# A nanobody against a halobacterial ArsR family transcriptional regulator

The binder covers a surface of helices, strands and loops on an ArsR family transcriptional regulator from Halobacteria. Acidic side chains are plentiful here, interspersed with arginines and nonpolar patches.

Target sequence: MDPTSSQRYRRHSREDPRHETFQDDDVIQRVLEPLDDPDCLEILDAIDEEPLSAREIAETCDLPLSTSYRKLELLVDAGIVAQGVRLSSSGSHTSEYERLVDDVKLSVTPDGFTLRISRRDVDRR

Starting nanobody: QVQLVESGGGLVQAEGSLRLSCLVSGDIFSNAALGWYRQAPGKQREFVARIYGGVFTSYADSVRGRFTISKDNSKKTLYLQMGSLQPEDTAVYYCRLILRSGYWGQGTQVTVSS

Co-folded model of the target and the binder:
Amino acid sequence: MDPTSSQRYRRHSREDPRHETFQDDDVIQRVLEPLDDPDCLEILDAIDEEPLSAREIAETCDLPLSTSYRKLELLVDAGIVAQGVRLSSSGSHTSEYERLVDDVKLSVTPDGFTLRISRRDVDRR
Amino acid sequence: QVQLVESGGGLVQAEGSLRLSCLVSGDIFSNAALGWYRQAPGKQREFVARIYGGVFTSYADSVRGRFTISKDNSKKTLYLQMGSLQPEDTAVYYCRLILRSGYWGQGTQVTVSS
Repeated sequence: MDPTSSQRYRRHSREDPRHETFQDDDVIQRVLEPLDDPDCLEILDAIDEEPLSAREIAETCDLPLSTSYRKLELLVDAGIVAQGVRLSSSGSHTSEYERLVDDVKLSVTPDGFTLRISRRDVDRR
Repeated sequence: QVQLVESGGGLVQAEGSLRLSCLVSGDIFSNAALGWYRQAPGKQREFVARIYGGVFTSYADSVRGRFTISKDNSKKTLYLQMGSLQPEDTAVYYCRLILRSGYWGQGTQVTVSS
């Protein structure tokens, strides 16, 4: 075995950890709630490549606009999505929603549940 | 239309404390992903801390345990409480919307003397 090639984390050369691990049940449940919701999952797929407004999400996902806002609130509270501003050529601003998470892994162990979140690197080209 | 304005920087002795503030204009504050970055002279800008959603925070290893990020939605203000400051914490500190096209503040200088 090559222990020097073991997956040691090179933290001193990276100051922005993309991977976070949680064992607090309240935090885990907050993340899992929207992930157990088919509409939330469809929203995540819809904004996978680029941010969308709530109207665009409603249209793409075939959801009422009010439902789309409610689902987006769940995703924002879970830290999976964030709200930003889209600048239009007319100078108007439209809120848009961007996916922050690449994947979520749930592990069930004798010590309980562990949730690992891999976040997107917004500075990567 | 979205502006981020940092304040609270200054000169502080080692082991001292300082609290930075970032006022964010616009209605997106409560649902934004926000963070602090810093740039020391001659170095690349580096991540310090971020906050998402209601309870999700993360920190660079170099500041974990010494710095605390928080926000006040009613004041649309992001905070960085810095404790146990060391000379290597000397940098310009920036607040940021953490999105691909995210906005940056102008920066506030923090200088830690030995």

Numbering is sequential along each chain and follows no antibody scheme. All structures and outcomes are computed predictions, with nothing measured.

At the start, binder Phe56 in CDR2 sits among target Phe22, Val27, Arg30, Val31, Ala78 and Gly79. Binder Asn31 in CDR1 hydrogen-bonds to target Gln83, while binder Arg50 and Arg96 form salt bridges with target Asp16 and Asp123, respectively.

## Trial 1: Y52H, S58G, R96T

There is reason to expect that Y52H, S58G and R96T make binding weaker than in the starting design, which remains the current lead. Binder His52 gains hydrogen bonds to target Gly79 and Arg119 but leaves Leu100. Binder Gly58 loses the hydrogen bond to target Glu20, and binder Thr96 cannot replace the salt bridge to target Asp123. These losses plausibly outweigh the gains.

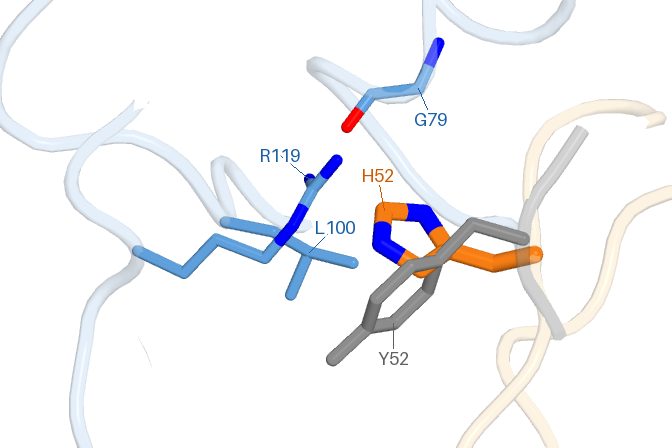
Y52H beside target Gly79, Leu100 and Arg119, with the old side chain gray, the new one orange and target residues blue. Each close-up shows one of several predicted models, with close polar atoms joined by dashes; the text counts only contacts that most of the models share.

## Trial 2: Y52F, R96V, L99G

With Y52F, R96V and L99G, the binder is predicted to bind less readily. Binder Phe52 keeps the tyrosine's packing. Binder Gly99 trades packing against target Glu98 for a backbone hydrogen bond with Val122. Binder Val96 gives up target Asp123, so the missing salt bridge is again a suspect.

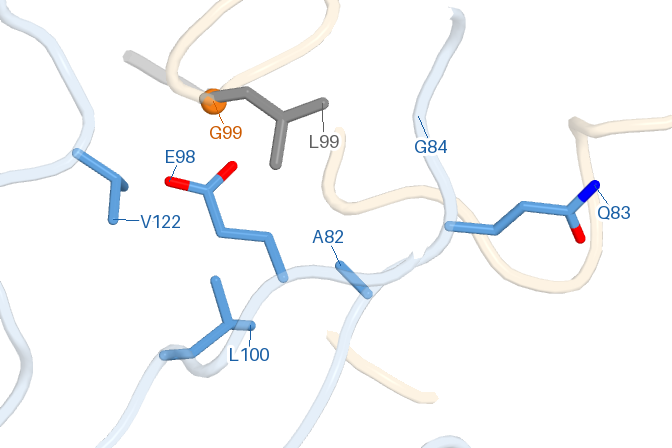
L99G near target Glu98, Leu100 and Val122.

## Trial 3: S58F, R100Q

S58F and R100Q in the binder weaken predicted binding. Binder Phe58 rests against target Pro17 and Glu20 but has no hydroxyl for hydrogen bonding. Binder Gln100 keeps the backbone hydrogen bond to target Glu98, losing the packing there and the bond to Glu49. Either substitution could be responsible.

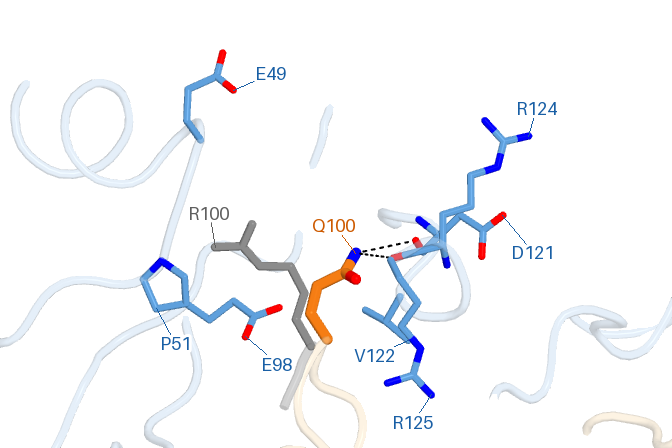
R100Q near target Glu49, Pro51 and Glu98.

## Trial 4: F56V, L99Y, R100K

The computed outcome of F56V, L99Y and R100K is a loss of binding. Binder Tyr99 and Lys100 both reach target Glu96, through a hydrogen bond and a salt bridge respectively. Binder Val56, however, retains only target Phe22 and Ala78, suggesting that valine underfills this largely nonpolar pocket.

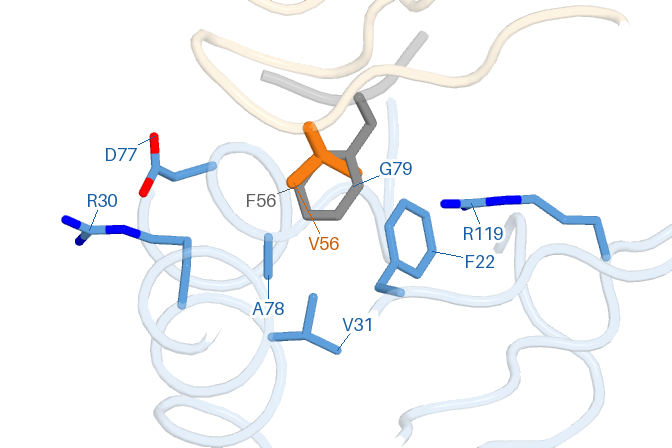
F56V among target Phe22, Arg30, Val31 and Ala78.

## Trial 5: G53A, L99A

G53A and L99A can be expected to make binding weaker. Binder Ala53 gains contact with target Val76, but binder Ala99 only grazes target Glu98, and binder Phe56 loses target Arg30. The added methyl group may not repay the packing lost elsewhere.

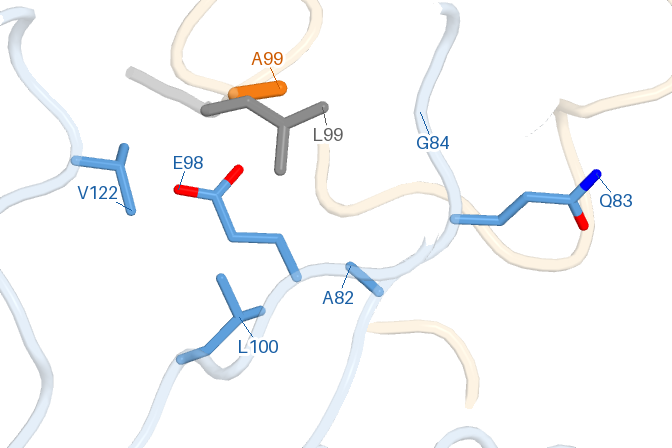
L99A near target Glu98, Leu100 and Val122.

## Trial 6: R50Y, I98A

Carrying R50Y and I98A, the binder binds less readily in the prediction. Neutral binder Tyr50 loses the salt bridge to target Asp16 and the hydrogen bond to the Pro17 backbone, and the binder shifts on the target. Binder position 98 makes little contact before or after, so losing arginine beside an acidic loop is the likelier cause.

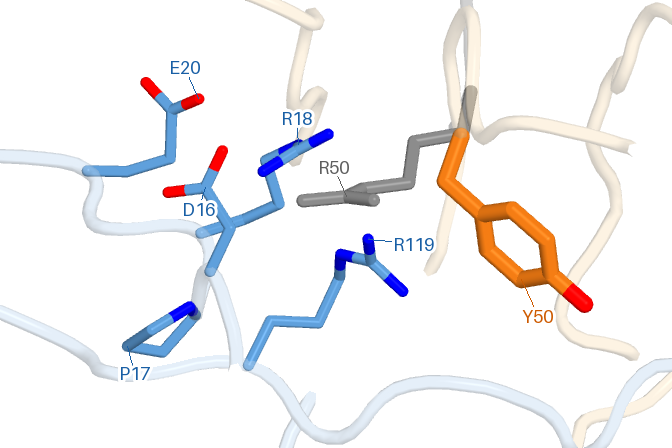
R50Y near target Asp16, Pro17 and Glu20.

## Trial 7: N31Q, L99R

N31Q and L99R greatly weaken modelled binding. The longer binder Gln31 keeps the backbone pairing with target Gln83, but its other hydrogen bond moves from Gln83 to Tyr97. Binder Arg99 hardly meets target Glu98 despite their opposite charges. Asparagine's shorter reach and leucine's packing may both matter, though the contacts do not fully explain so large a drop.

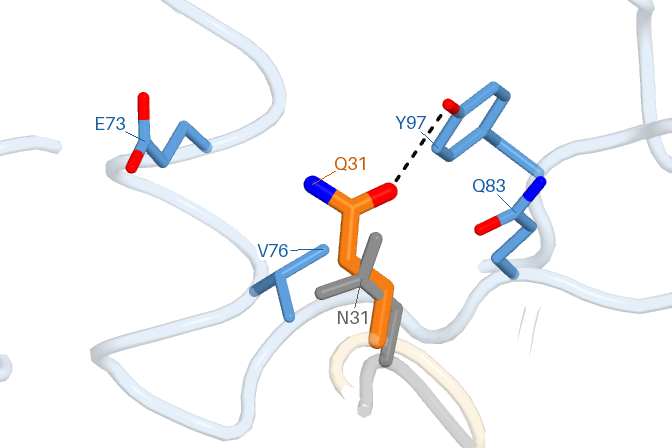
N31Q beside target Val76, Gln83 and Tyr97.

## Trial 8: S30R, Y52I, Y103M

The predicted outcome of S30R, Y52I and Y103M is an improvement in binding, and this design becomes the current lead. Where serine had no stable partner, binder Arg30 forms salt bridges with Glu73 and Asp77 on a target helix. Binder Ile52 adds target Gly79 to its contacts with Leu100 and Arg119. Flexible binder Met103 settles against target Val85 and His93, and binder Arg50 gains a salt bridge to target Glu20. Charge pairing and closer packing probably both help, but their shares cannot be separated.

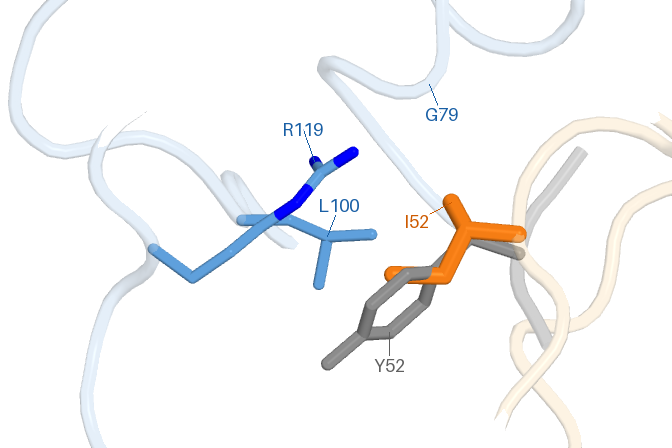
Y52I beside target Gly79, Leu100 and Arg119.

## Trial 9: I52F, T57I, Y59F

There is reason to expect that I52F, T57I and Y59F leave binding about the same, so the current lead stays. Binder Phe52 holds target Leu100 and Arg119 but loses Gly79, while binder positions 57 and 59 remain peripheral. Binder Ser101 gains a hydrogen bond to target Glu96 as binder Met103 leaves target Val85, changes that may cancel.

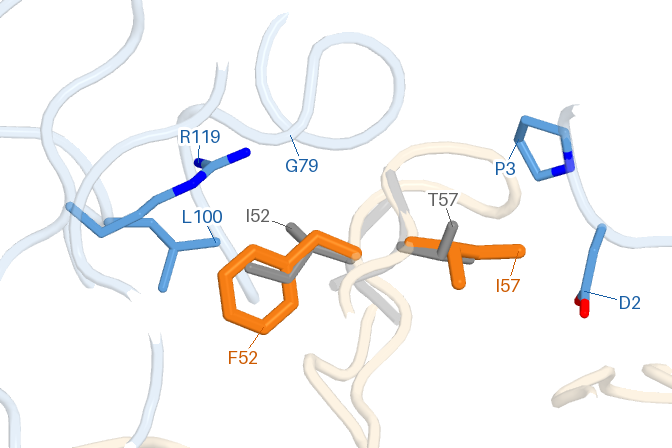
I52F and T57I, with target Gly79, Leu100 and Arg119.

## Trial 10: Y59Q, R100V

With Y59Q and R100V, the binder is predicted to bind much as before, and neither substitution is kept. Binder Gln59 has no stable contact. Binder Val100 gives up arginine's extensive interactions, including those with target Glu49 and Glu98, and merely brushes Gly84 and Val85. The contacts do not explain this tolerance; the arginine may contribute less than its network suggests.

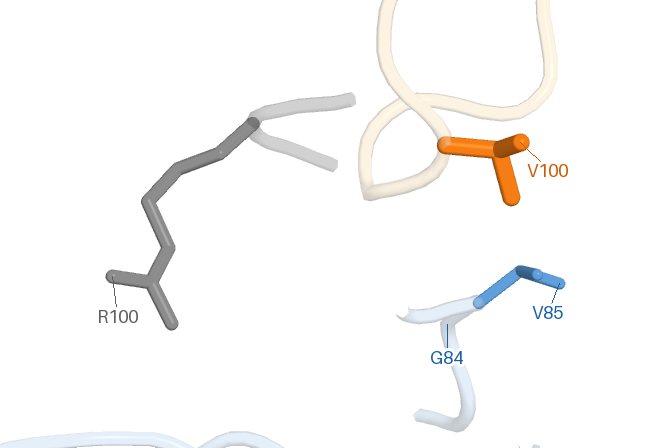
R100V near target Gly84 and Val85, with the old binder overlaid on the new pose.

## Trial 11: R50W, R100Y

R50W and R100Y sharply weaken predicted binding. Binder Trp50 lies against target Arg119, removing a like-charge pairing but sacrificing the salt bridges to Asp16 and Glu20 and the hydrogen bond to Pro17. Binder Tyr100 keeps the backbone bond to target Glu98. Since binder position 100 tolerates valine, the loss of Arg50 is the stronger suspect.

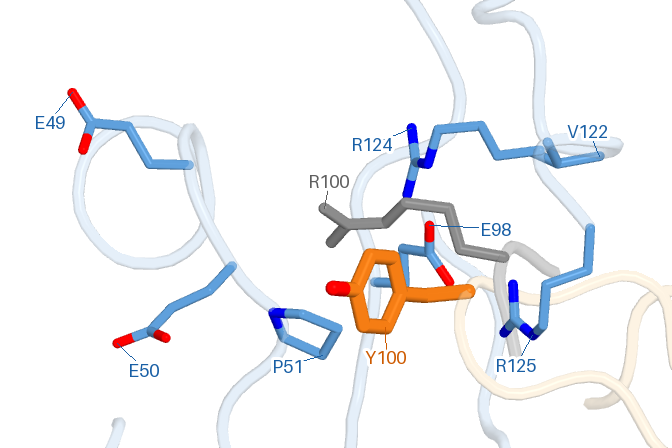
R100Y near target Pro51, Glu98 and Arg124.

## Trial 12: T57I, S58A

For T57I and S58A, the computed result is improved binding, and both join the current lead. Binder Ser58 by now only skims target Pro17 and Glu20, whereas Ala58 packs against the proline ring, a suitable partner for a methyl group. Binder Phe47 also gains target Glu15. Binder Ile57 makes no lasting target contact, so any contribution from it is probably indirect.

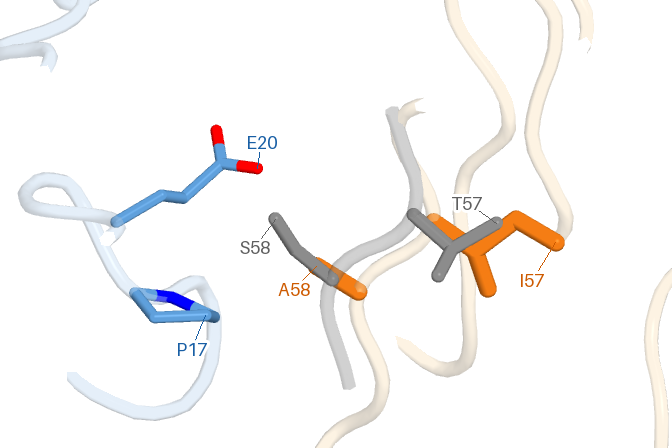
S58A and T57I, with target Pro17 and Glu20.

## Trial 13: N31V, G53A

N31V and G53A are expected to make binding far weaker. Binder Val31 still touches target Val76 but loses Gln83 altogether, including the backbone pairing. Binder Ala53 makes only glancing contacts. Valine lacks an amide and branches close to the backbone, which plausibly makes it a poor partner for this target strand.

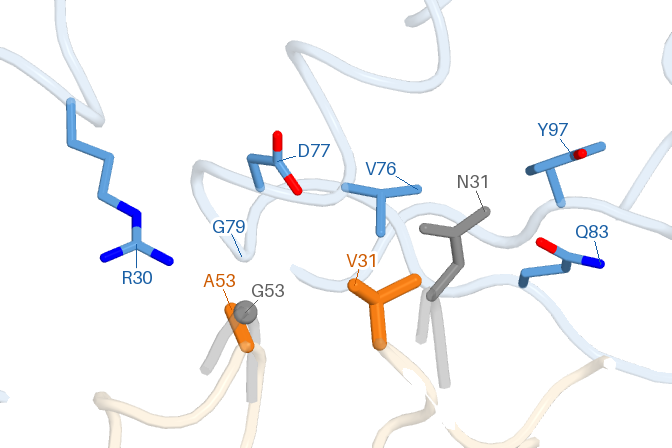
N31V and G53A near target Val76, Asp77 and Gln83.

## Trial 14: R50W, F56W

Given R50W and F56W, the modelled binder binds less readily. Binder Trp50 again forfeits the salt bridges to target Asp16 and Glu20. Binder Trp56 keeps target Phe22, Gly79 and Ile117 and adds Arg119, but loses the helical residues Val27, Arg30, Val31 and Ala78. The larger ring may be unable to sit where phenylalanine does.

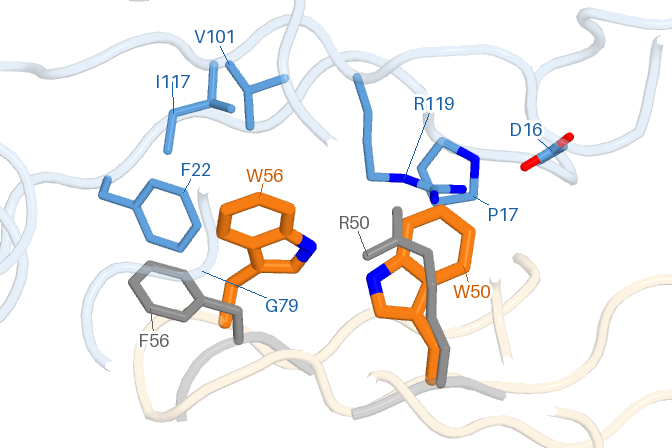
F56W and R50W, with target Asp16, Pro17, Phe22 and Arg119.

## Trial 15: L97I, L99F

L97I and L99F strengthen predicted binding, and both enter the current lead. Binder Phe99 keeps target Glu98 and extends to Leu100 and Val122, while neighboring binder Ile98 also gains target Val122. Binder Ile97 only brushes target Val85. The broad ring covering nonpolar surface is the likelier source of the gain, although it is not tested alone.

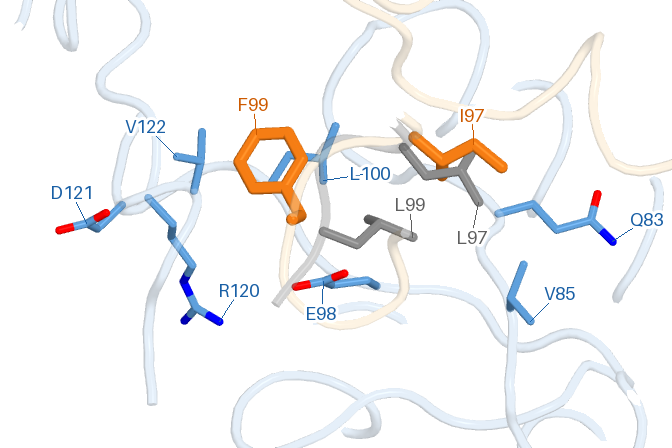
L99F and L97I, with target Val85, Glu98, Leu100 and Val122.

## Trial 16: I52Y, I98E, F99L

The predicted outcome of I52Y, I98E and F99L is a large loss of binding. Binder Tyr52 leaves target Leu100, and binder Leu99 retreats to target Glu98 alone. Binder Glu98 loses isoleucine's packing against target Val122 and brings a carboxylate near a nonpolar patch on an acidic target. Together, the substitutions appear to uncover that patch.

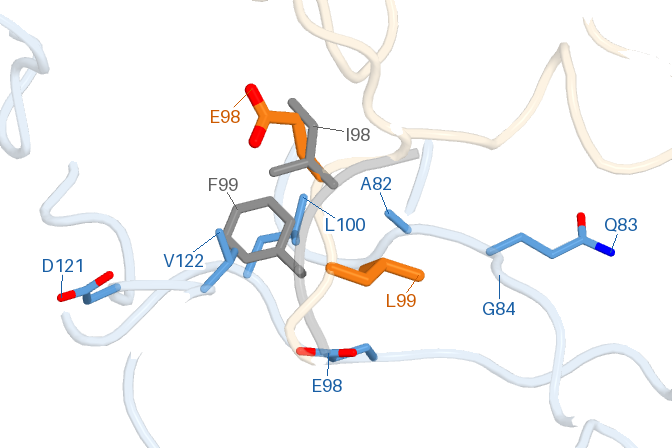
F99L and I98E near target Glu98, Leu100 and Val122.

## Trial 17: R96N, R100E

There is reason to expect that R96N and R100E make binding weaker. Binder Asn96 loses the salt bridge to target Asp123. Binder Glu100 abandons target Glu49 and Glu98 and sits near the like charge of Glu96, while binder Ser101 loses its backbone pairing with target Val85. Both lost attraction and new repulsion may contribute.

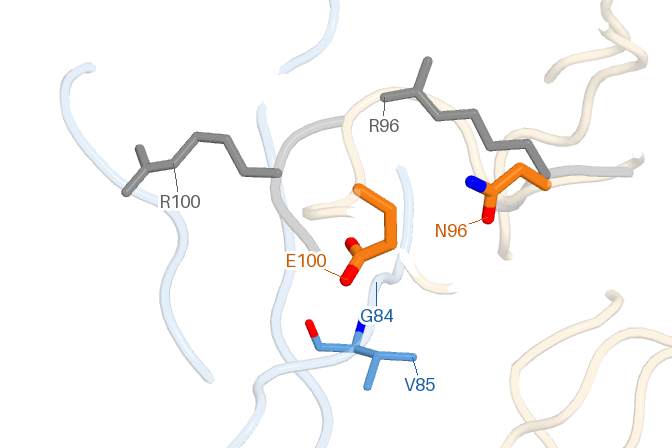
R100E and R96N, with target Gly84 and Val85 and the old binder overlaid on the new pose.

## The final design

The best design comes from trial 15 and carries S30R, Y52I, T57I, S58A, L97I, L99F and Y103M. It is predicted to bind far better than the start, with a confidently modelled interface.

Final sequence: QVQLVESGGGLVQAEGSLRLSCLVSGDIFRNAALGWYRQAPGKQREFVARIIGGVFIAYADSVRGRFTISKDNSKKTLYLQMGSLQPEDTAVYYCRIIFRSGMWGQGTQVTVSS

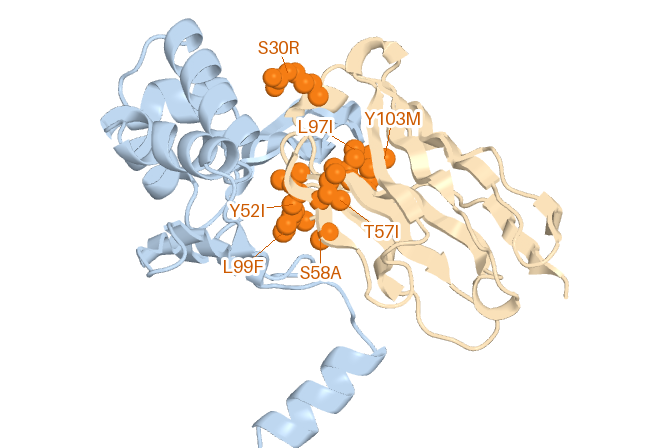
The final complex, with the target pale blue, the binder pale orange and side chains that differ from the start as orange spheres.

## What this target wants from a binder

Every trial combines substitutions, so preferences at single positions are inferences.

The predictions favor binder arginines facing target acids: Arg30 at Glu73 and Asp77, Arg50 at Asp16 and Glu20, and Arg96 at Asp123. Every design that replaces binder Arg50 or Arg96 fares worse. Binder Arg100 seems less essential, since a design with valine there holds level. Binder Asn31 is favored for its hydrogen bonds to target Gln83.

For packing, the predictions favor binder Phe56 in the pocket around target Phe22 and Val31, and binder Ile52, Ile98 and Phe99 across target Leu100 and Val122. Small binder Ala58 suits target Pro17, and flexible binder Met103 suits target Val85 and His93.

In the binder, the predictions argue against neutral residues at 50 or 96, glutamine or valine at 31, shrinking or enlarging Phe56, very small or positively charged residues at 99, and glutamate at 98 or 100.